# Substitutions in a minibinder against a protein tyrosine phosphatase

The target was a protein tyrosine phosphatase.

Target sequence: MSASLSHSSPRVLIVCLGNICRSPSAEAVFRKRAEDAGLAIEVDSAGTYGGHAGARPDARAQAAGERRGYDFSNIYARQITASDFSYFSHILAADKQNLADLSAICPAEHRHKIALLLSKSEGGEGQEVPDPYYGTEQGFEQVLDLVESACDAWLADVR

Starting binder: ERDFRSDREFRRAFERILERRDFEGAFRFIRRYAGSRYFEENALYMDQYIYQNYVYNPRYSLEDRFRFMDVAVEGEREFERVYGRSPR

In silico complex, binder last:
Amino acid sequence: MSASLSHSSPRVLIVCLGNICRSPSAEAVFRKRAEDAGLAIEVDSAGTYGGHAGARPDARAQAAGERRGYDFSNIYARQITASDFSYFSHILAADKQNLADLSAICPAEHRHKIALLLSKSEGGEGQEVPDPYYGTEQGFEQVLDLVESACDAWLADVR
Amino acid sequence: ERDFRSDREFRRAFERILERRDFEGAFRFIRRYAGSRYFEENALYMDQYIYQNYVYNPRYSLEDRFRFMDVAVEGEREFERVYGRSPR
């Protein structure tokens, strides 16, 4: 039986470095778009780094996402845990550094779950979501554009 | 503060601490100079320097990169504590 048949209710974890900019935006987008499409998908986000644990998403990320109708109200930063690798069916990294760091700590039996968030996007193999933290407001809009495109591609795949 | 003659000298002192991977020294440096004009003027530079040279540098181990991030986060927290705003 293929892995896609074993995930009638996919569990998606989106991972970036700090879980304050990119992965919270992706979580909010995935949750709303899955909900709008009537898909039974569990979505969460985490960071490879734990130093922001308990923090709300970056105010700029929230502002940009909320202007597009996304809800950040219950998102708090956390570090990925060992149990996340077994619990989630898909673990989607924002960039190649996140991917490498996840691969280094992920048990071998779960490594097949890890992929780049943008890997399903048109022309997206190897593409990354840039870290907007030290950039302008435009960087947060760019994150949302990339995440929305990736989300549509992944939701089509995860059905 | 009379410990430094210029922003460049202040920045270089911090950079040398990081080059030695002296994370406790980096925390002491931040706490010592929090509230000074040099720290206020250079906190953003210090943050970006850590990310560009260490956090995004794959030659360093995951553990070391996270310790460098701890220094960056401490600097941000100290800045917010003292000045009531983000260094950005």
């Amino acid at each position: 039986m293929s892995a896609s048949l074993s995930h009638s209710s996919p569990r998606v974890l989106i991972v970036c470095l700090g879980n304050i900019c990119r992965s919270p935006s992706a979580e909010a987008v995935f949750r709303k778009r899955a909900e709008d499409a009537g898909l039974a998908i569990e979505v969460d986000s985490a960071g490879t780094y734990g130093g922001h644990a308990g923090a709300r998403p970056d105010a700029r990320a929230q502002a940009a996402g909320e202007r597009r109708g996304y809800d950040f109200s219950n998102i708090y930063a956390r570090q990925i845990t060992a149990s996340d690798f077994s619990y989630f069916s898909h673990i989607l990294a924002a960039d190649k550094q996140n991917l490498a760091d996840l691969s280094a700590i992920c048990p071998a039996e779960h490594r097949h779950k890890i992929a780049l968030l943008l890997s399903k996007s048109e022309g997206g193999e190897g593409q990354e979501v840039p870290d907007p933290y030290y950039g302008t407001e435009q960087g947060f809009e760019q994150v949302l554009d990339l995440v929305e495109s990736a989300c549509d591609a992944w939701l089509a795949d995860v059905r | 503060e009379r410990d430094f003659r210029s922003d460049r000298e202040f920045r270089r002192a911090f950079e040398r601490i990081l080059e030695r991977r002296d994370f406790e020294g980096a925390f002491r440096f931040i706490r010592r100079y929090a509230g000074s004009r040099y720290f206020e003027e250079n906190a953003l530079y210090m943050d970006q320097y850590i990310y560009q040279n260490y956090v995004y540098n794959p030659r360093y181990s995951l553990e070391d990169r996270f310790r460098f991030m701890d220094v960056a986060v401490e600097g941000e927290r100290e800045f917010e504590r003292v000045y009531g705003r983000s260094p950005r």

All structures and effects on binding below were inferred from computational predictions rather than measured.

## Candidate 1: D47Q

Binder Asp47, in helix 3, lay against target Tyr134 and hydrogen-bonded to it. Adding D47Q was predicted to make binding little different, so the starting design remained the template, the best design so far. Gln47 kept the packing without the hydrogen bond, suggesting that the bond was dispensable or offset by new contacts elsewhere.

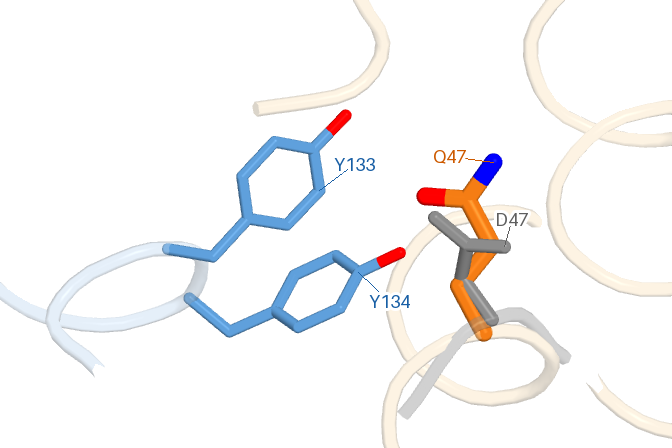
D47Q near target Tyr133 and Tyr134, with the old side chain gray, the new one orange and target residues blue. Each close-up shows one of several predicted models, with close polar atoms joined by dashes; the discussion ignores those that don't recur across predictions.

## Candidate 2: D47M and R65H

This pair replaced binder Asp47, the partner of target Tyr134, and Arg65, which formed a salt bridge from helix 4 to target Asp101. Carrying both, the binder was predicted to bind less well than the template, and they were dropped. Met47 only packed against Tyr134, while His65 rested on target Gln97. The lost salt bridge was a plausible cause, histidine being shorter and mostly neutral, but neither substitution was tested alone.

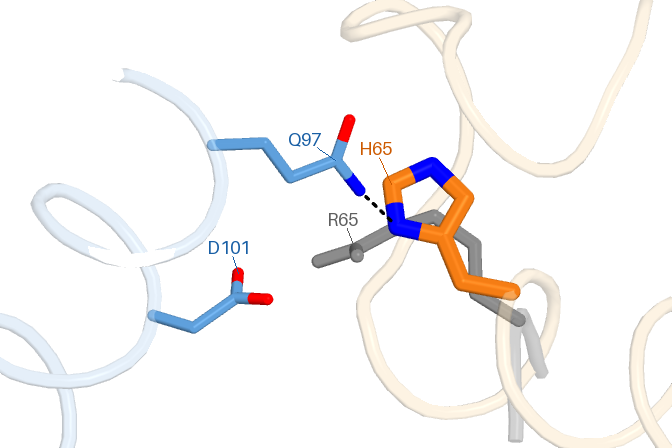
R65H beside target Gln97 and Asp101.

## Candidate 3: E76K

Binder Glu76, in helix 4, packed against target Tyr133 and hydrogen-bonded to it. In modelled binding, the E76K variant was severely impaired, and it was discarded. The binder could not be placed reliably, leaving no contacts to interpret. Lysine reverses the charge and cannot accept a hydrogen bond from a tyrosine hydroxyl, so an anchor may have been lost.

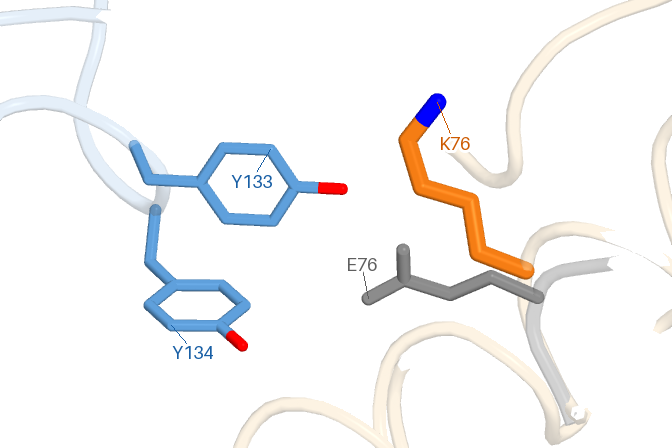
E76K with target Tyr133 and Tyr134.

## Candidate 4: A43I and R88F

Binder Ala43, in helix 3, had no consistent target contact, while the terminal Arg88 lay against target Tyr133 and the like-charged Arg60. The variant behaved as an improved binder in the prediction and became the template. Ile43 also lacked a consistent contact, whereas Phe88 packed against target Arg60, Tyr133 and Tyr134. Binder Leu44 lost its contact with Tyr134. Trading charge repulsion for aromatic packing was a likely benefit, although a contribution from Ile43 could not be excluded.

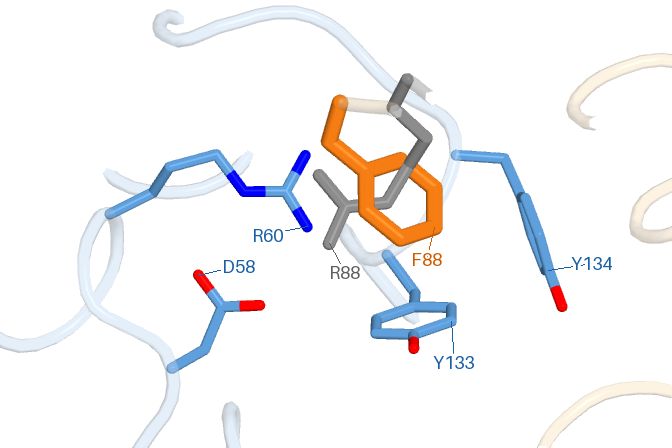
R88F among target Asp58, Arg60, Tyr133 and Tyr134.

## Candidate 5: P58F and R77V

Binder Pro58, in a loop, grazed target Gln97, and Arg77 in helix 4 hydrogen-bonded to the backbone of target Gly51. When introduced together, these substitutions impaired predicted binding and were not kept. Phe58 settled against Gln97, but Val77 made no lasting target contact. The cost could have come from losing proline's restraint on the loop or from placing valine, a poor helix former, in a helix.

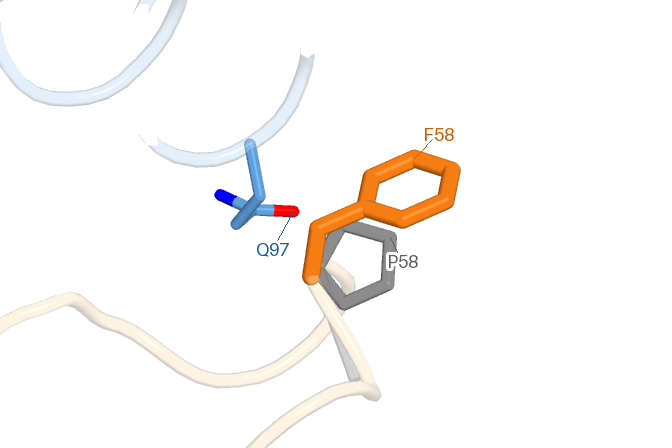
P58F next to target Gln97.

## Candidate 6: Y51Q

Binder Tyr51, in helix 3, rested against target Tyr134. Y51Q gave a predicted affinity that was roughly conserved, and the template kept its tyrosine. Gln51 still packed against Tyr134, and binder Tyr56 gained a hydrogen bond to target Arg22. An aromatic ring therefore seemed optional here.

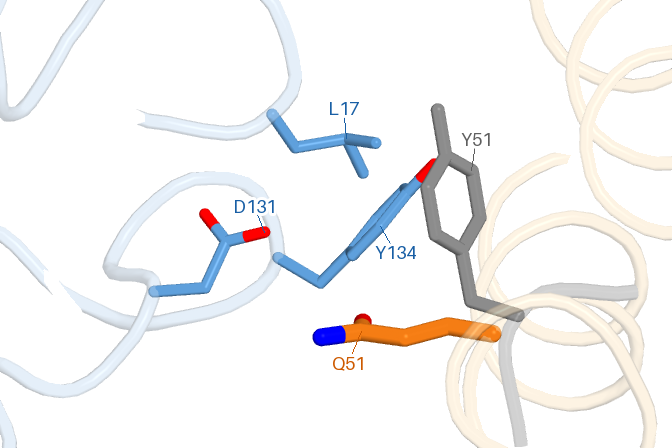
Y51Q with target Leu17, Asp131 and Tyr134.

## Candidate 7: E76W

Tryptophan replaced binder Glu76, the hydrogen-bond partner of target Tyr133. Adding E76W was predicted to make binding much weaker, so it was rejected. Trp76 only brushed Tyr133, and a hydrogen bond gained between binder Asp47 and target Tyr134 did not compensate. Together with E76K, this suggested that the site needed the carboxylate.

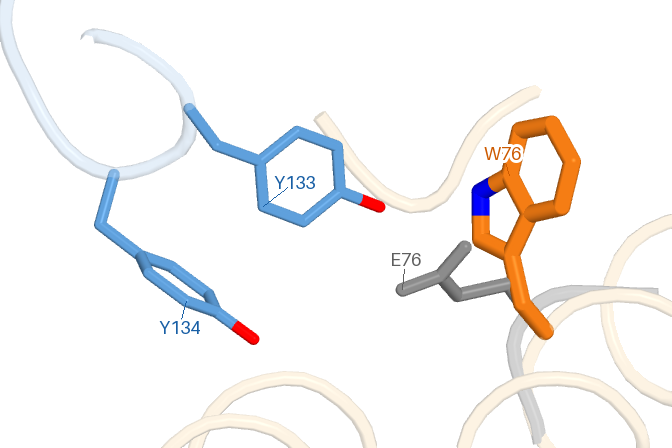
E76W beside target Tyr133 and Tyr134.

## Candidate 8: V73R

Binder Val73, in helix 4, sat against target Tyr49. Carrying V73R, the binder was impaired in computed binding, and the template stood. Arg73 hydrogen-bonded to target His52 and the Gly51 backbone and packed against His52. However, it left Tyr49, and binder Arg77 lost its own bond to Gly51. The new polar contacts apparently did not repay those they displaced.

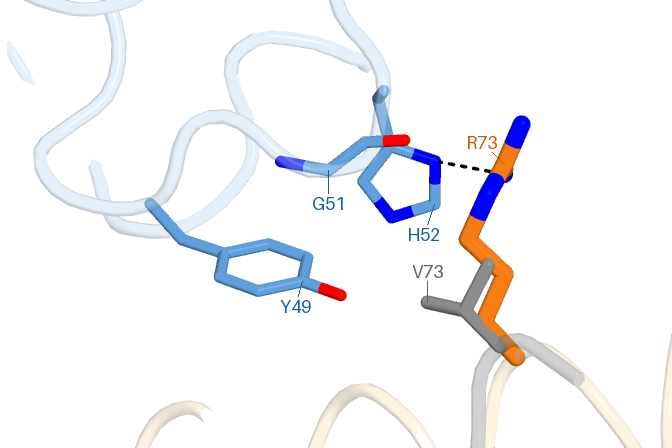
V73R near target Tyr49, Gly51 and His52.

## Candidate 9: L62R

Binder Leu62, in helix 4, lay against target Asp101. Binding-wise, the L62R variant was predicted to be improved, and it became the template. Arg62 still packed against Asp101, while binder Arg65 gained packing with target Gln97 and the binder's Val55 backbone hydrogen-bonded to that glutamine. A positive side chain probably suited the acidic neighbor better than leucine, although no new salt bridge appeared.

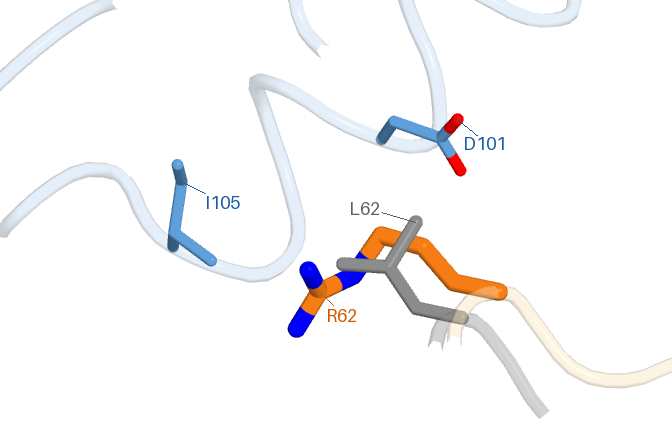
L62R beside target Asp101 and Ile105.

## Candidate 10: D47G

In this template, binder Asp47 packed against target Tyr134 without a hydrogen bond. Variant D47G behaved as a greatly improved binder in the prediction and was carried forward. Gly47 hardly reached Tyr134, and no new contacts explained the gain. Since glutamine had removed the charge to little effect on an earlier template, extra room for Tyr134 was one possible reason.

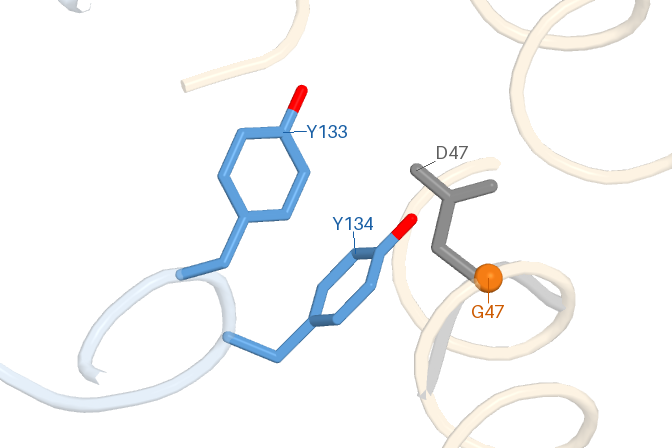
D47G next to target Tyr133 and Tyr134.

## Candidate 11: R65K and V73Y

Binder Arg65 now hydrogen-bonded to target Gln97 as well as pairing with Asp101, and binder Val73 still touched target Tyr49. Together, the substitutions impaired modelled binding and were dropped. Lys65 lost the salt bridge and only skimmed Gln97. Tyr73 lay against target Gly51 and His52 instead of Tyr49, and packing thinned elsewhere. Either change could have been responsible, as both echoed earlier losses at these positions.

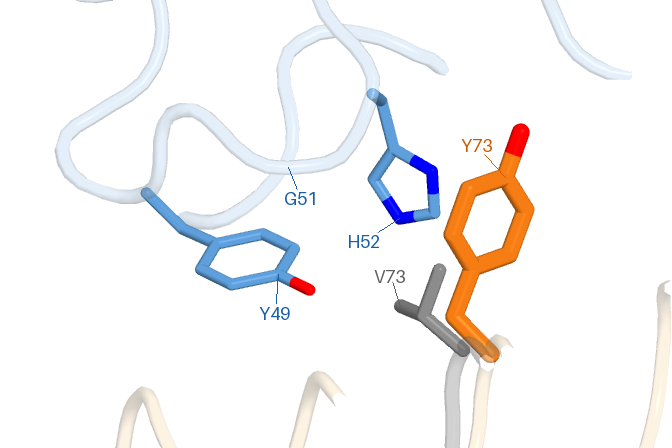
V73Y with target Tyr49, Gly51 and His52.

## Candidate 12: Q48W and R77A

Binder Gln48, in helix 3, packed against target Tyr134, while binder Arg77 bonded to the target's Gly51 backbone. The pair gave an essentially conserved predicted affinity and was not adopted. Trp48 kept the packing, and Ala77 had no stable contact. The Gly51 bond thus looked expendable, unless tryptophan had masked its loss.

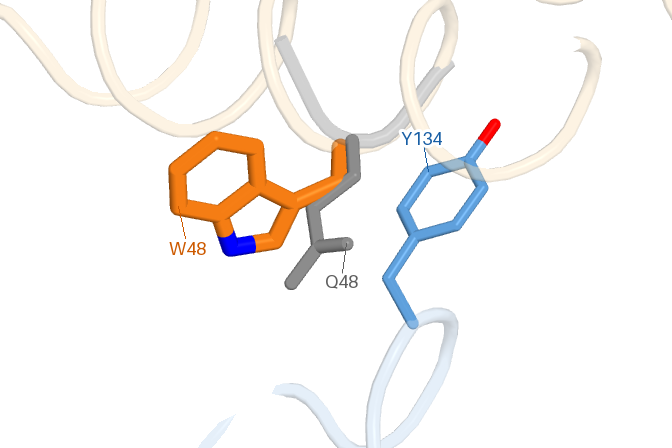
Q48W beside target Tyr134.

## Candidate 13: F88L

Binder Phe88 lay against target Arg60, Tyr133 and Tyr134. Adding F88L made no appreciable difference to predicted binding, so phenylalanine stayed. Leu88 touched the same residues, suggesting that an uncharged, hydrophobic side chain sufficed without a ring.

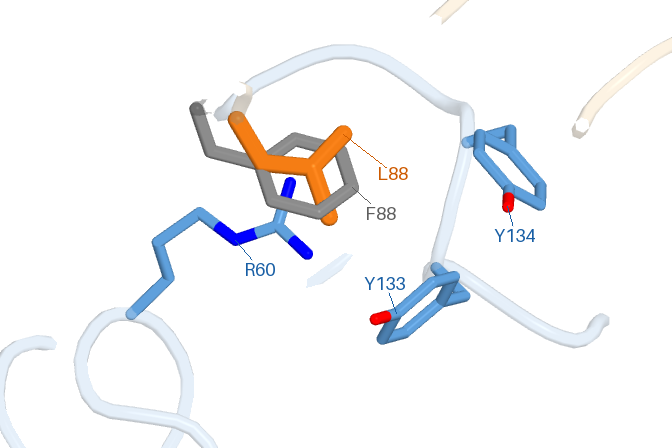
F88L among target Arg60, Tyr133 and Tyr134.

## Candidate 14: D70S and E76A

In binder helix 4, Asp70 packed against and hydrogen-bonded to target Tyr49, while Glu76 now bonded to both target Tyr133 and Tyr134. Carrying the pair, the binder fell far below the template in predicted binding and was discarded. Ser70 kept its hydrogen bond but lost the packing, and Ala76 scarcely met Tyr133. This fitted the other losses at position 76, though D70S may have shared the blame.

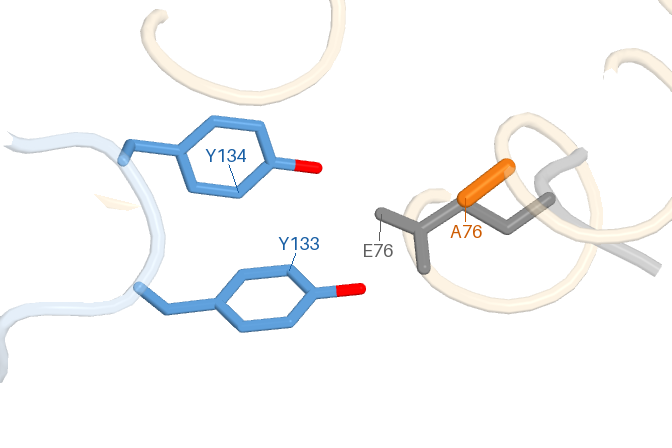
E76A near target Tyr133 and Tyr134.

## Candidate 15: A72L

Binder Ala72, in helix 4, made only glancing contact with target Tyr134. In computed binding, the A72L variant was about unchanged, and the template was retained. Leu72 packed against Tyr134, and binder Tyr51 gained a hydrogen bond to target Asp131. The contacts did not explain why these additions brought no benefit.

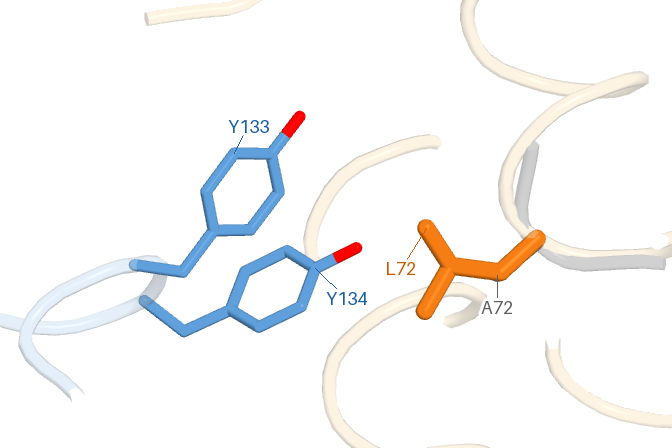
A72L beside target Tyr133 and Tyr134.

## The final design: A43I, D47G, L62R and R88F

Candidate 10 was the best design overall, with predicted binding far better than that of the starting binder.

Final sequence: ERDFRSDREFRRAFERILERRDFEGAFRFIRRYAGSRYFEENILYMGQYIYQNYVYNPRYSREDRFRFMDVAVEGEREFERVYGRSPF

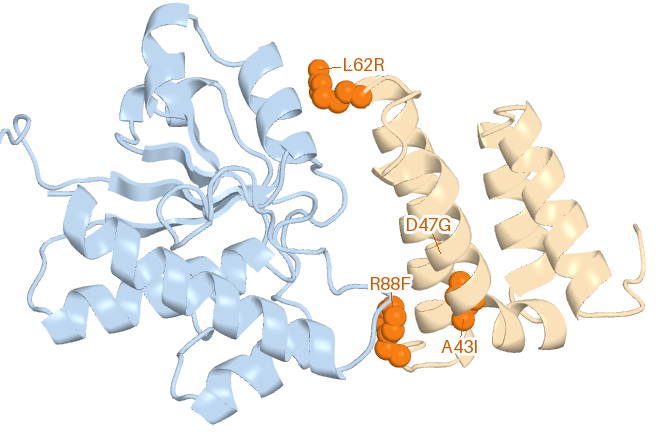
The final complex, with the target pale blue, the binder pale orange and side chains that differ from the start as orange spheres.

## What the predictions favored

The clearest preference was for glutamate at binder position 76, hydrogen-bonded to target Tyr133 and Tyr134. Around those tyrosines, the predictions favored glycine at 47 and a hydrophobic residue at 88, introduced alongside Ile43. Binder positions 48, 51 and 72 appeared more tolerant.

Target Tyr49 was covered by binder Phe66, Met69, Asp70 and Val73, with compact, nonpolar valine preferred at 73. Near target Asp101 and Gln97, arginine was favored at binder position 62 and probably at 65. Binder Tyr56 linked target Leu17, Arg22 and Asp131, but like Phe66 and Met69 it was never varied.

The changes to avoid, by these predictions, were removing the carboxylate at 76, putting a large side chain at 73 and, less certainly, breaking the Arg65 salt bridge or placing positive charge beside target Arg60.